# Side-chain swaps in a nanobody against a cupin domain-containing protein

The target was a cupin domain-containing protein from Actinomycetes.

Target sequence, possibly a single domain of the protein: MRIAPGEKVAEHDHPYSEEFIFLASGELRVDLDGEPVSLSAEQSLLVPRNVRHRLTNVGETEALAVFQLSPLAPRPELGHEDTEEGP

Starting nanobody (VHH), numbered sequentially along the chain: QVQLQESGGGLVQPGGSLRLSCAASGSVSRIKTMGWYRQDPGKGRELVALIDRGGNARYAGSVKGRFTISRDNAKNTVYLEMSSLKPEDTAVYYCNAFVLRTPIIGRDFWGQGTQVTVSS

Modelled complex:
């Protein structure tokens, strides 16, 4: 996944999965249930099941992130829940 | 690219009402949410209200029951109807749109801001 400077991955969680995030290049701010964590190139982060998170590219260059969910949801559309909006 | 134009700000007495409008233009088909934030000098922007394409609204606790957000999808315009205004509602109000590039990645766009002043 490539995230341009100033772009965000919308806040969501994973009701079925833990998420492993590896940042290959760039700089991300990860908000975990509203608490900011910095993720720099070659760092990784494990997001527990049901933890809301939002990713922001706070750097000047494109961020290249790799994601792995484990276990997988029963269907792909159930793999995340959008939390930026109401119901 | 999305452009946002606010209007409707001004000076009002405590207990008064105002209606803010924000018209979106440009690549409006990718707008996920629109809404309003406000900012006091020297502070960060605070969420006031958001509305999605389906009309589902969310409010900050400090304005719930006094403010109403609505949208006109045909005009790509959102409105903030503010009533029972208090001095603490004094701020610059910014229109916001979150515009998607992919199903989950997007960018915020902001209007220029409109001043709301509540003073006797």
């Amino acid at each position: 996944m490539r995230i341009a400077p100033g772009e965000k991955v919308a806040e969501h969680d994973h009701p079925y999965s833990e998420e492993f995030i590896f940042l290959a290049s760039g700089e991300l701010r990860v908000d975990l249930d509203g608490e900011p964590v910095s993720l720099s190139a070659e760092q990784s982060l494990l997001v527990p099941r049901n933890v809301r998170h939002r990713l922001t590219n706070v750097g000047e260059t494109e961020a290249l992130a790799v994601f792995q969910l484990s276990p997988l949801a029963p269907r792909p559309e159930l793999g995340h829940e959008d939390t930026e909006e109401g119901p | 690219q999305v452009q946002l134009q606010e209007s409707g700000g001004g000076l009002v007495q405590p207990g008064g009402s105002l209606r803010l409008s924000c018209a979106a233009s440009g690549s409006v088909s990718r707008i996920k949410t629109m809404g309003w934030y406000r900012q006091d000098p020297g502070k960060g922007r605070e969420l006031v209200a958001l509305i999605d394409r389906g009309g589902n609204a969310r409010y900050a606790g400090s304005v719930k029951g006094r403010f109403t957000i609505s949208r006109d999808n045909a005009k790509n315009t959102v409105y903030l109807e503010m009533s029972s205004l208090k001095p603490e509602d004094t701020a610059v109000y910014y229109c916001n749109a979150f515009v998607l590039r992919t199903p989950i990645i997007g960018r915020d766009f902001w209007g220029q801001g409109t001043q709301v002043t509540v003073s006797s």

All structures and binding outcomes described here were computed, and none was measured.

## Step 1: T33W

The swap T33W, in the binder's CDR1, was predicted to be advantageous. Thr33 had only grazed target Glu85, whereas Trp33 packed against target Ala10 and Glu84. The broad indole ring probably helped by bridging two target segments that threonine was too small to span. Elsewhere, binder Leu47 gained packing on target Glu85, while binder Ile104 lost its backbone hydrogen bond to target Ala10. This variant became the parent, the best design so far and the basis for further swaps.

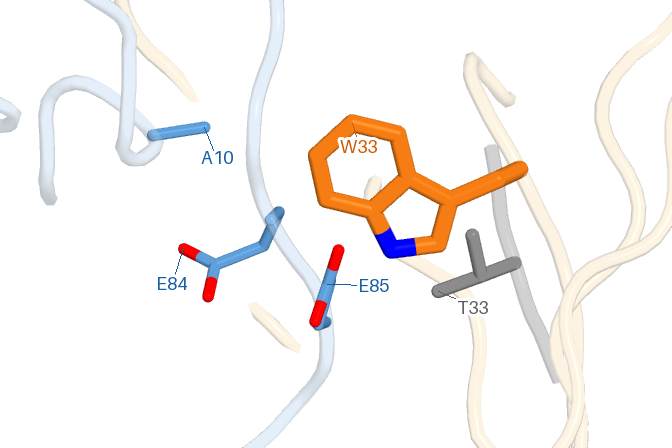
T33W is shown with the old side chain in gray, the new one in orange, and target Ala10, Glu84 and Glu85 in blue. Each close-up shows one of several predicted models, with close polar atoms joined by dashes; a bond that most other predictions lack is treated as absent in the text.

## Step 2: I104V

I104V, in CDR3, was predicted to be tolerated, with binding about the same. Ile104 had rested on target Met1, while valine, one carbon smaller, only brushed target Met1, Lys8, Val9 and Ala10. The lost packing therefore seemed to be worth little. With nothing gained, the parent kept Ile104.

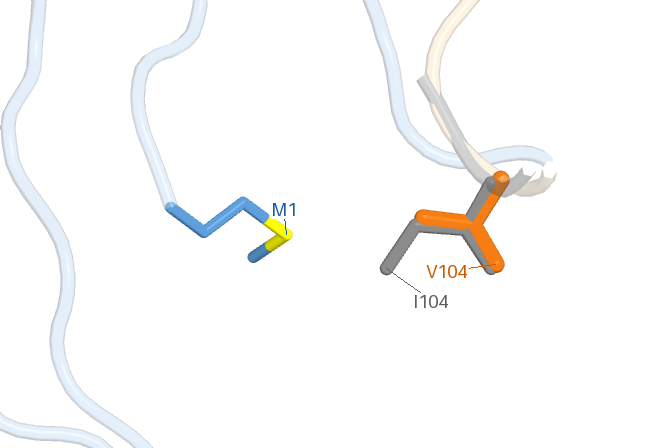
I104V is shown beside target Met1.

## Step 3: R58I/I104L/I105L

Combining R58I in CDR2 with I104L/I105L in CDR3 made predicted binding far weaker. In the parent, Arg58 had hydrogen-bonded to the backbone of target Glu84, Ile104 had touched target Met1, and Ile105 had packed on target Met1, Ile3 and Glu7. The variant could not be placed reliably, so its contacts were unknown. An isoleucine side chain cannot donate arginine's hydrogen bond, and leucine branches differently from isoleucine, so either kind of change may have contributed. The swaps were discarded.

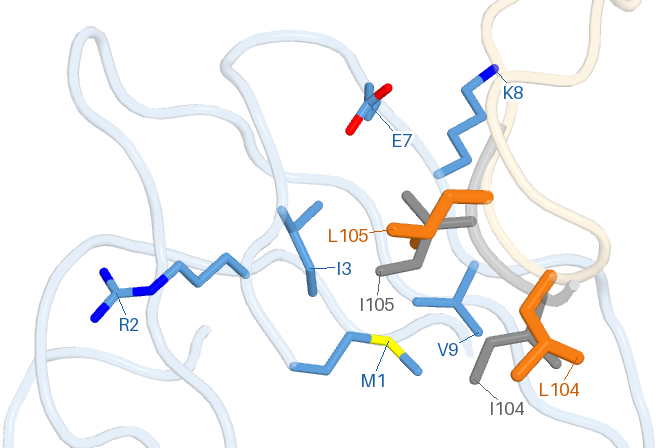
I104L/I105L is shown with target Met1, Arg2, Ile3, Glu7, Lys8 and Val9.

## Step 4: W33R/F98E/R107L

W33R/F98E/R107L, spanning CDR1 and CDR3, was predicted to be severely damaging, and the parent stood. No dependable model of the complex emerged. The swaps removed two aromatic rings: Trp33, which had lain on target Ala10 and Glu84, and Phe98, which had lain on target Lys8 and Ala10. They also removed binder Arg107, which had hydrogen-bonded to the backbone of target Pro5 and packed on Gly6 and Glu7. Replacing flat packing surfaces with charges was plausibly costly, though no single swap could be blamed.

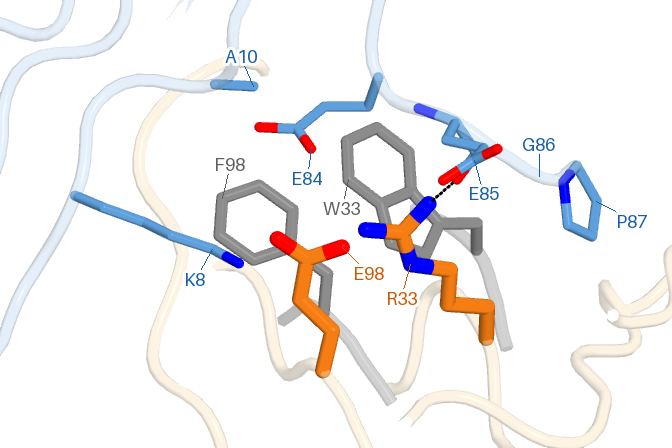
W33R/F98E is shown with target Lys8, Ala10 and Glu84 through Pro87.

## Step 5: F98M/I105V/R107L

Predicted binding was weaker with the CDR3 swaps F98M/I105V/R107L, which were not kept. Val105 retained the packing partners of isoleucine, and Met98 still touched target Lys8 but no longer Ala10. Leu107 stayed against target Gly6 and Glu7 but lacked the hydrogen bond to the Pro5 backbone. That missing bond was a plausible cause, although the smaller side chains at the other two positions may have shared the cost.

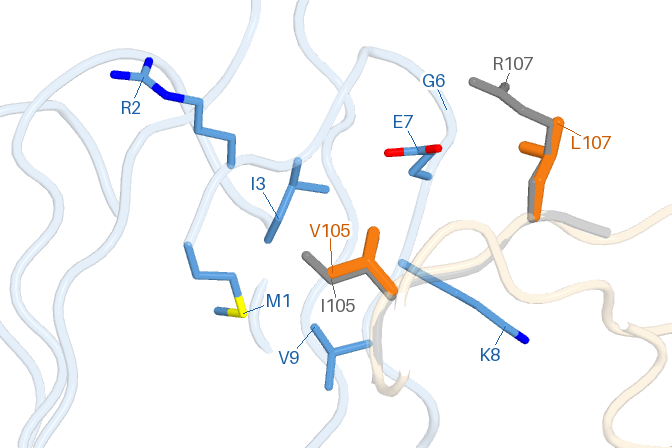
I105V/R107L is shown with target Met1 through Ile3 and Gly6 through Val9.

## Step 6: R101K/I104L/I105Y

R101K/I104L/I105Y, all in CDR3, left predicted binding far weaker. The binder shifted on the target. Lys101 preserved the salt bridge to target Glu7 but lost arginine's packing there and its hydrogen bond to the backbone of target Arg2. Leu104 left target Met1 for His12 and His80 and made a backbone hydrogen bond with Ala10. Tyr105 kept the earlier packing, added target Lys8, and hydrogen-bonded to Glu7 and the Ala4 backbone.

Farther off, binder Lys32 gained packing on target Glu84, Trp33 exchanged target Ala10 for Gly86 and Pro87, and binder Leu47 lost target Glu85 and Gly86. With so much gained as well as lost, the contacts did not readily explain the size of the drop. New contacts in a shifted pose evidently need not mean a better fit. The parent was retained.

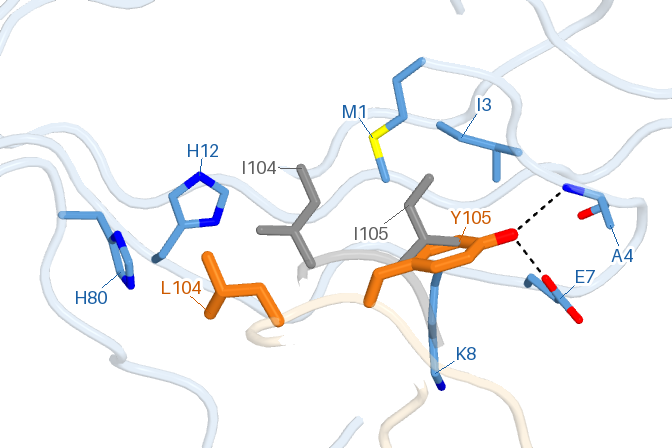
I104L/I105Y is shown with target Met1, Ile3, Ala4, Glu7, Lys8, His12 and His80.

## Step 7: R58E

The CDR2 charge reversal R58E was predicted to be damaging. Arg58 had donated a hydrogen bond to the backbone of target Glu84, whereas Glu58 found no lasting partner. A carboxylate cannot make that bond and was probably also repelled by the target's acidic Asp82, Glu84 and Glu85. Binder Leu47 and Ile105 lost packing on target Gly86 and Ile3, respectively, although Ile104 regained its backbone bond to target Ala10. Arg58 stayed.

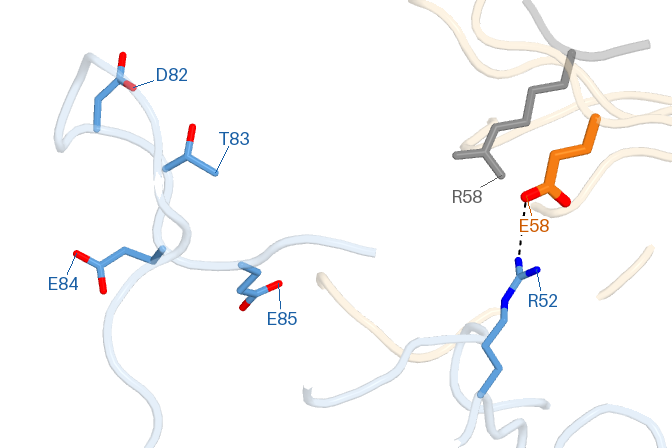
R58E is shown with target Arg52 and Asp82 through Glu85.

## Step 8: L50Y/I104H/G106W

With L50Y in CDR2 and I104H/G106W in CDR3, predicted binding fell steeply, and the parent was unchanged. The variant had no trustworthy placement. Previously, Leu50 had skimmed target Glu84, Ile104 had packed on target Met1, and Gly106 had paired backbone to backbone with target Lys8. Such close pairing may have left no room for tryptophan, but all three swaps introduced rings, and any could have crowded the interface.

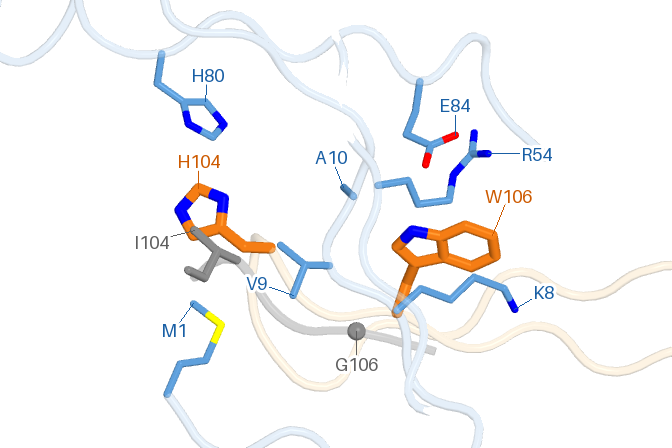
I104H/G106W is shown with target Met1, Lys8, Val9, Ala10, Arg54, His80 and Glu84.

## Step 9: F98L

F98L, in CDR3, left predicted binding essentially unchanged. Leu98 kept phenylalanine's packing on target Lys8 and gave up that on Ala10. This suggested that neither the aromatic ring nor its Ala10 contact was essential, provided a nonpolar side chain lay against the lysine. The swap offered no advantage, so Phe98 remained.

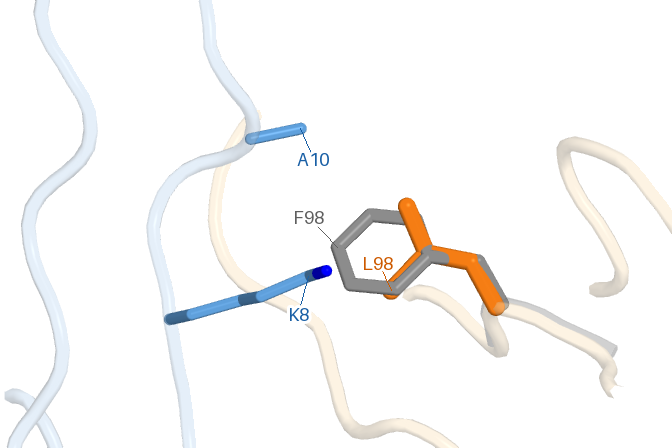
F98L is shown beside target Lys8 and Ala10.

## Step 10: F98E

F98E, at the same position, was predicted to be damaging and was dropped. Glu98 formed a salt bridge with target Lys8 in place of the packing on Lys8 and Ala10. Binder Trp33 also came away from target Ala10 and Glu84, and Ile105 from target Ile3. Read alongside leucine, glutamate suggested that this position was better used to cover the lysine's hydrocarbon stem than to pair with its charge, which binder Asp108 already did.

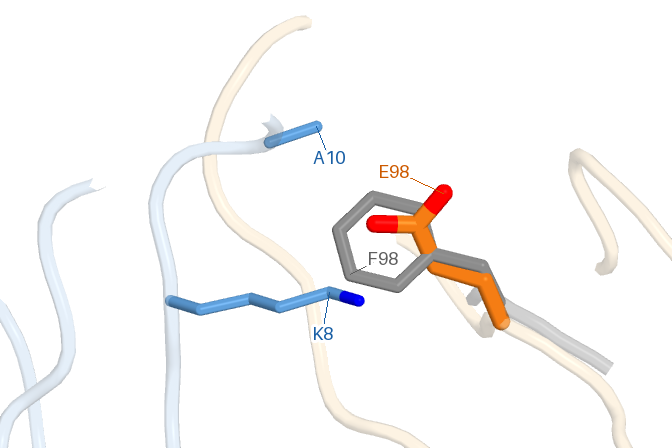
F98E is shown beside target Lys8 and Ala10.

## Step 11: W33V/I104W/R107I

Far weaker binding was predicted for W33V/I104W/R107I, in CDR1 and CDR3, so the parent stayed. The modelled complex was too uncertain to interpret. Val33 was probably too short to span target Ala10 and Glu84, and the Ile107 side chain could not hydrogen-bond to target Pro5. Trp104 added bulk where isoleucine had touched target Met1. These effects could not be separated.

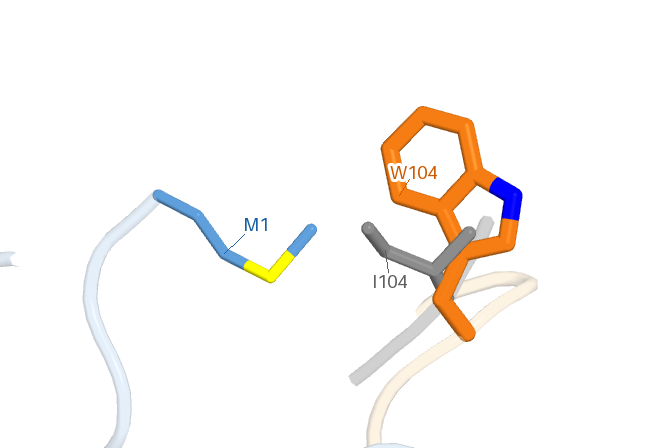
I104W is shown beside target Met1.

## Step 12: K32H/L50I/D108E

K32H/L50I/D108E, one swap in each CDR, was predicted to be advantageous. Lys32 had formed a salt bridge with target Asp82, whereas His32 hydrogen-bonded to it and packed on both Asp82 and Glu84. Ile50 packed on target Gly86, where leucine had made only a glancing contact with Glu84. Glu108 preserved aspartate's salt bridge to target Lys8.

Binder Trp33 lost target Ala10 but gained a hydrogen bond to Glu84 and packing on Gly86 and Pro87, while binder Leu47 released target Glu85 and Gly86. A closer fit around the target's C-terminal tail was a plausible explanation, though no swap could be credited individually. All three were carried forward with Trp33 in the new parent.

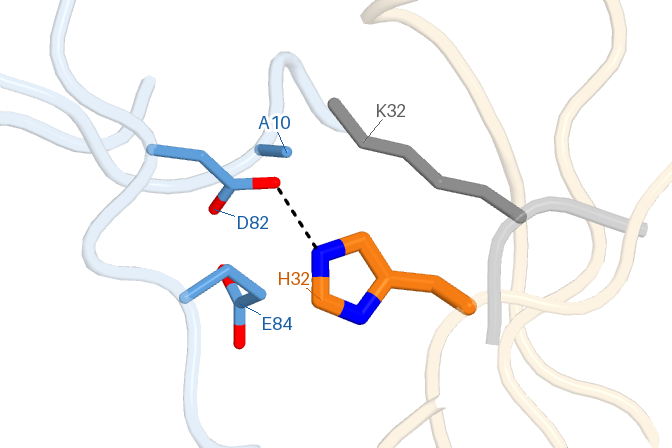
K32H is shown with target Ala10, Asp82 and Glu84.

## Step 13: G106L

The single CDR3 swap G106L was predicted to be severely damaging. Gly106 had made a backbone hydrogen bond with target Lys8, and with leucine there the binder had no credible placement. Leucine has the same backbone bonding groups, so the likely problem was its bulk or the loss of a conformation that glycine adopts easily. That reading also fitted Trp106 in step 8. Glycine was retained.

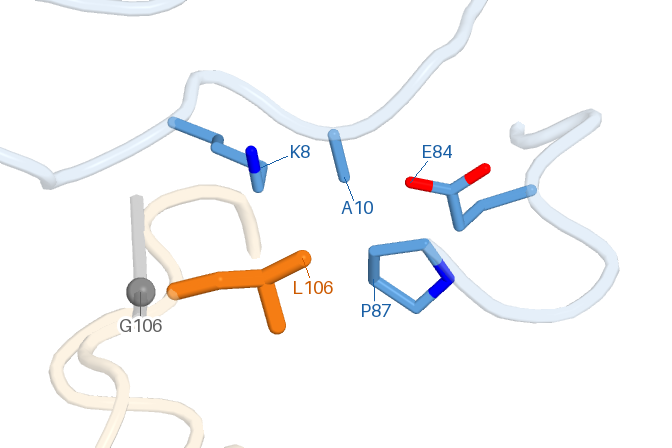
G106L is shown with target Lys8, Ala10, Glu84 and Pro87.

## Step 14: R58Q/F98I/R101M

R58Q/F98I/R101M, in CDR2 and CDR3, greatly weakened predicted binding and was set aside. In this parent, Arg58 had hydrogen-bonded to the backbone of target Glu85, Phe98 had packed on target Lys8, Ala10 and Glu84, and Arg101 had held target Glu7 and the Arg2 backbone. The variant's contacts could not be assigned with confidence. Removing two positive charges facing acidic segments may have mattered, as may the branched shape of Ile98.

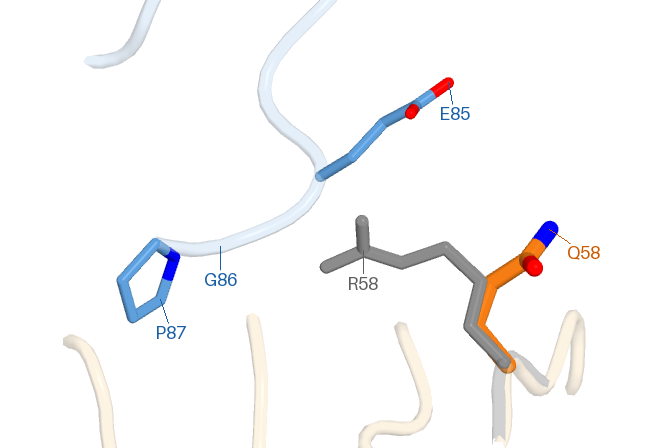
R58Q is shown with target Glu85, Gly86 and Pro87, with the variant laid onto the parent's pose.

## Step 15: F98M/R107P/E108V

The CDR3 combination F98M/R107P/E108V was predicted to be highly damaging and was not adopted. No convincing bound arrangement was found. Besides changing the residue packed on target Lys8, Ala10 and Glu84, the swaps removed the arginine bonded to target Pro5 and the carboxylate paired with Lys8. Proline might also have distorted the backbone beside binder Gly106. Each swap's share remained unknown.

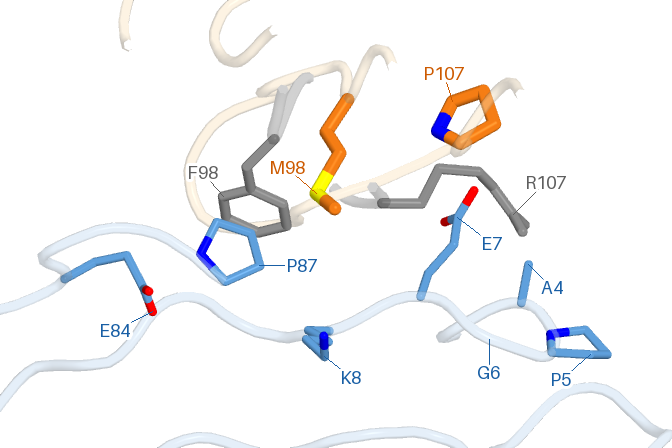
F98M/R107P is shown with target Ala4 through Lys8, Glu84 and Pro87.

## Step 16: W33T

W33T, restoring the original residue at this CDR1 position, made predicted binding far weaker. Trp33 had hydrogen-bonded to target Glu84 and packed on Glu84, Gly86 and Pro87, and without it the binder could not be positioned reliably. Threonine was presumably too small to support that tail. Because the starting design had formed a modelled complex with Thr33, the swaps of step 12 may have increased the reliance on tryptophan. Trp33 was kept.

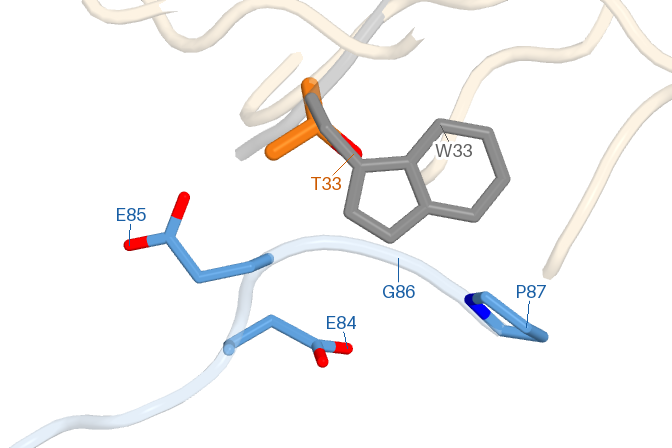
W33T is shown with target Glu84, Glu85, Gly86 and Pro87.

## The resulting design

The best design was the parent from step 12, carrying K32H/T33W/L50I/D108E. Its predicted binding was far stronger than that of the starting nanobody, and its interface was modelled with moderate confidence.

Final sequence: QVQLQESGGGLVQPGGSLRLSCAASGSVSRIHWMGWYRQDPGKGRELVAIIDRGGNARYAGSVKGRFTISRDNAKNTVYLEMSSLKPEDTAVYYCNAFVLRTPIIGREFWGQGTQVTVSS

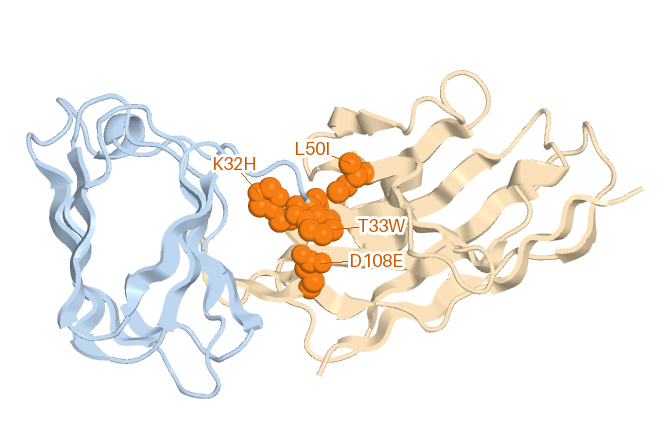
The whole final complex is shown with the target in pale blue, the binder in pale orange, and the side chains changed by K32H/T33W/L50I/D108E as orange spheres.

## What this target wants from a binder

At the target's acidic C-terminal tail, the predictions favored a large aromatic ring at binder position 33 and a positively charged hydrogen-bond donor at 58. Single swaps supported both Trp33 and Arg58. Binder His32 and Ile50 also packed along this tail, but they were favored only as a set with Glu108.

At the target's N-terminal segment, the predictions favored a CDR3 with glycine at 106 for backbone pairing and a nonpolar residue at 98, phenylalanine or leucine, against target Lys8. The best design also kept Arg101 on target Glu7 and Arg2, Ile105 on target Met1 and Glu7, Arg107 on the backbone of target Pro5, and an acid at 108 paired with target Lys8. Those four binder positions were changed only in combinations, so their individual importance was less certain. Position 104 tolerated the smaller valine.

The predictions argued against shrinking binder Trp33, adding bulk at 106, or placing a negative charge at 58 or 98, even when, as at 98, that charge made a new salt bridge.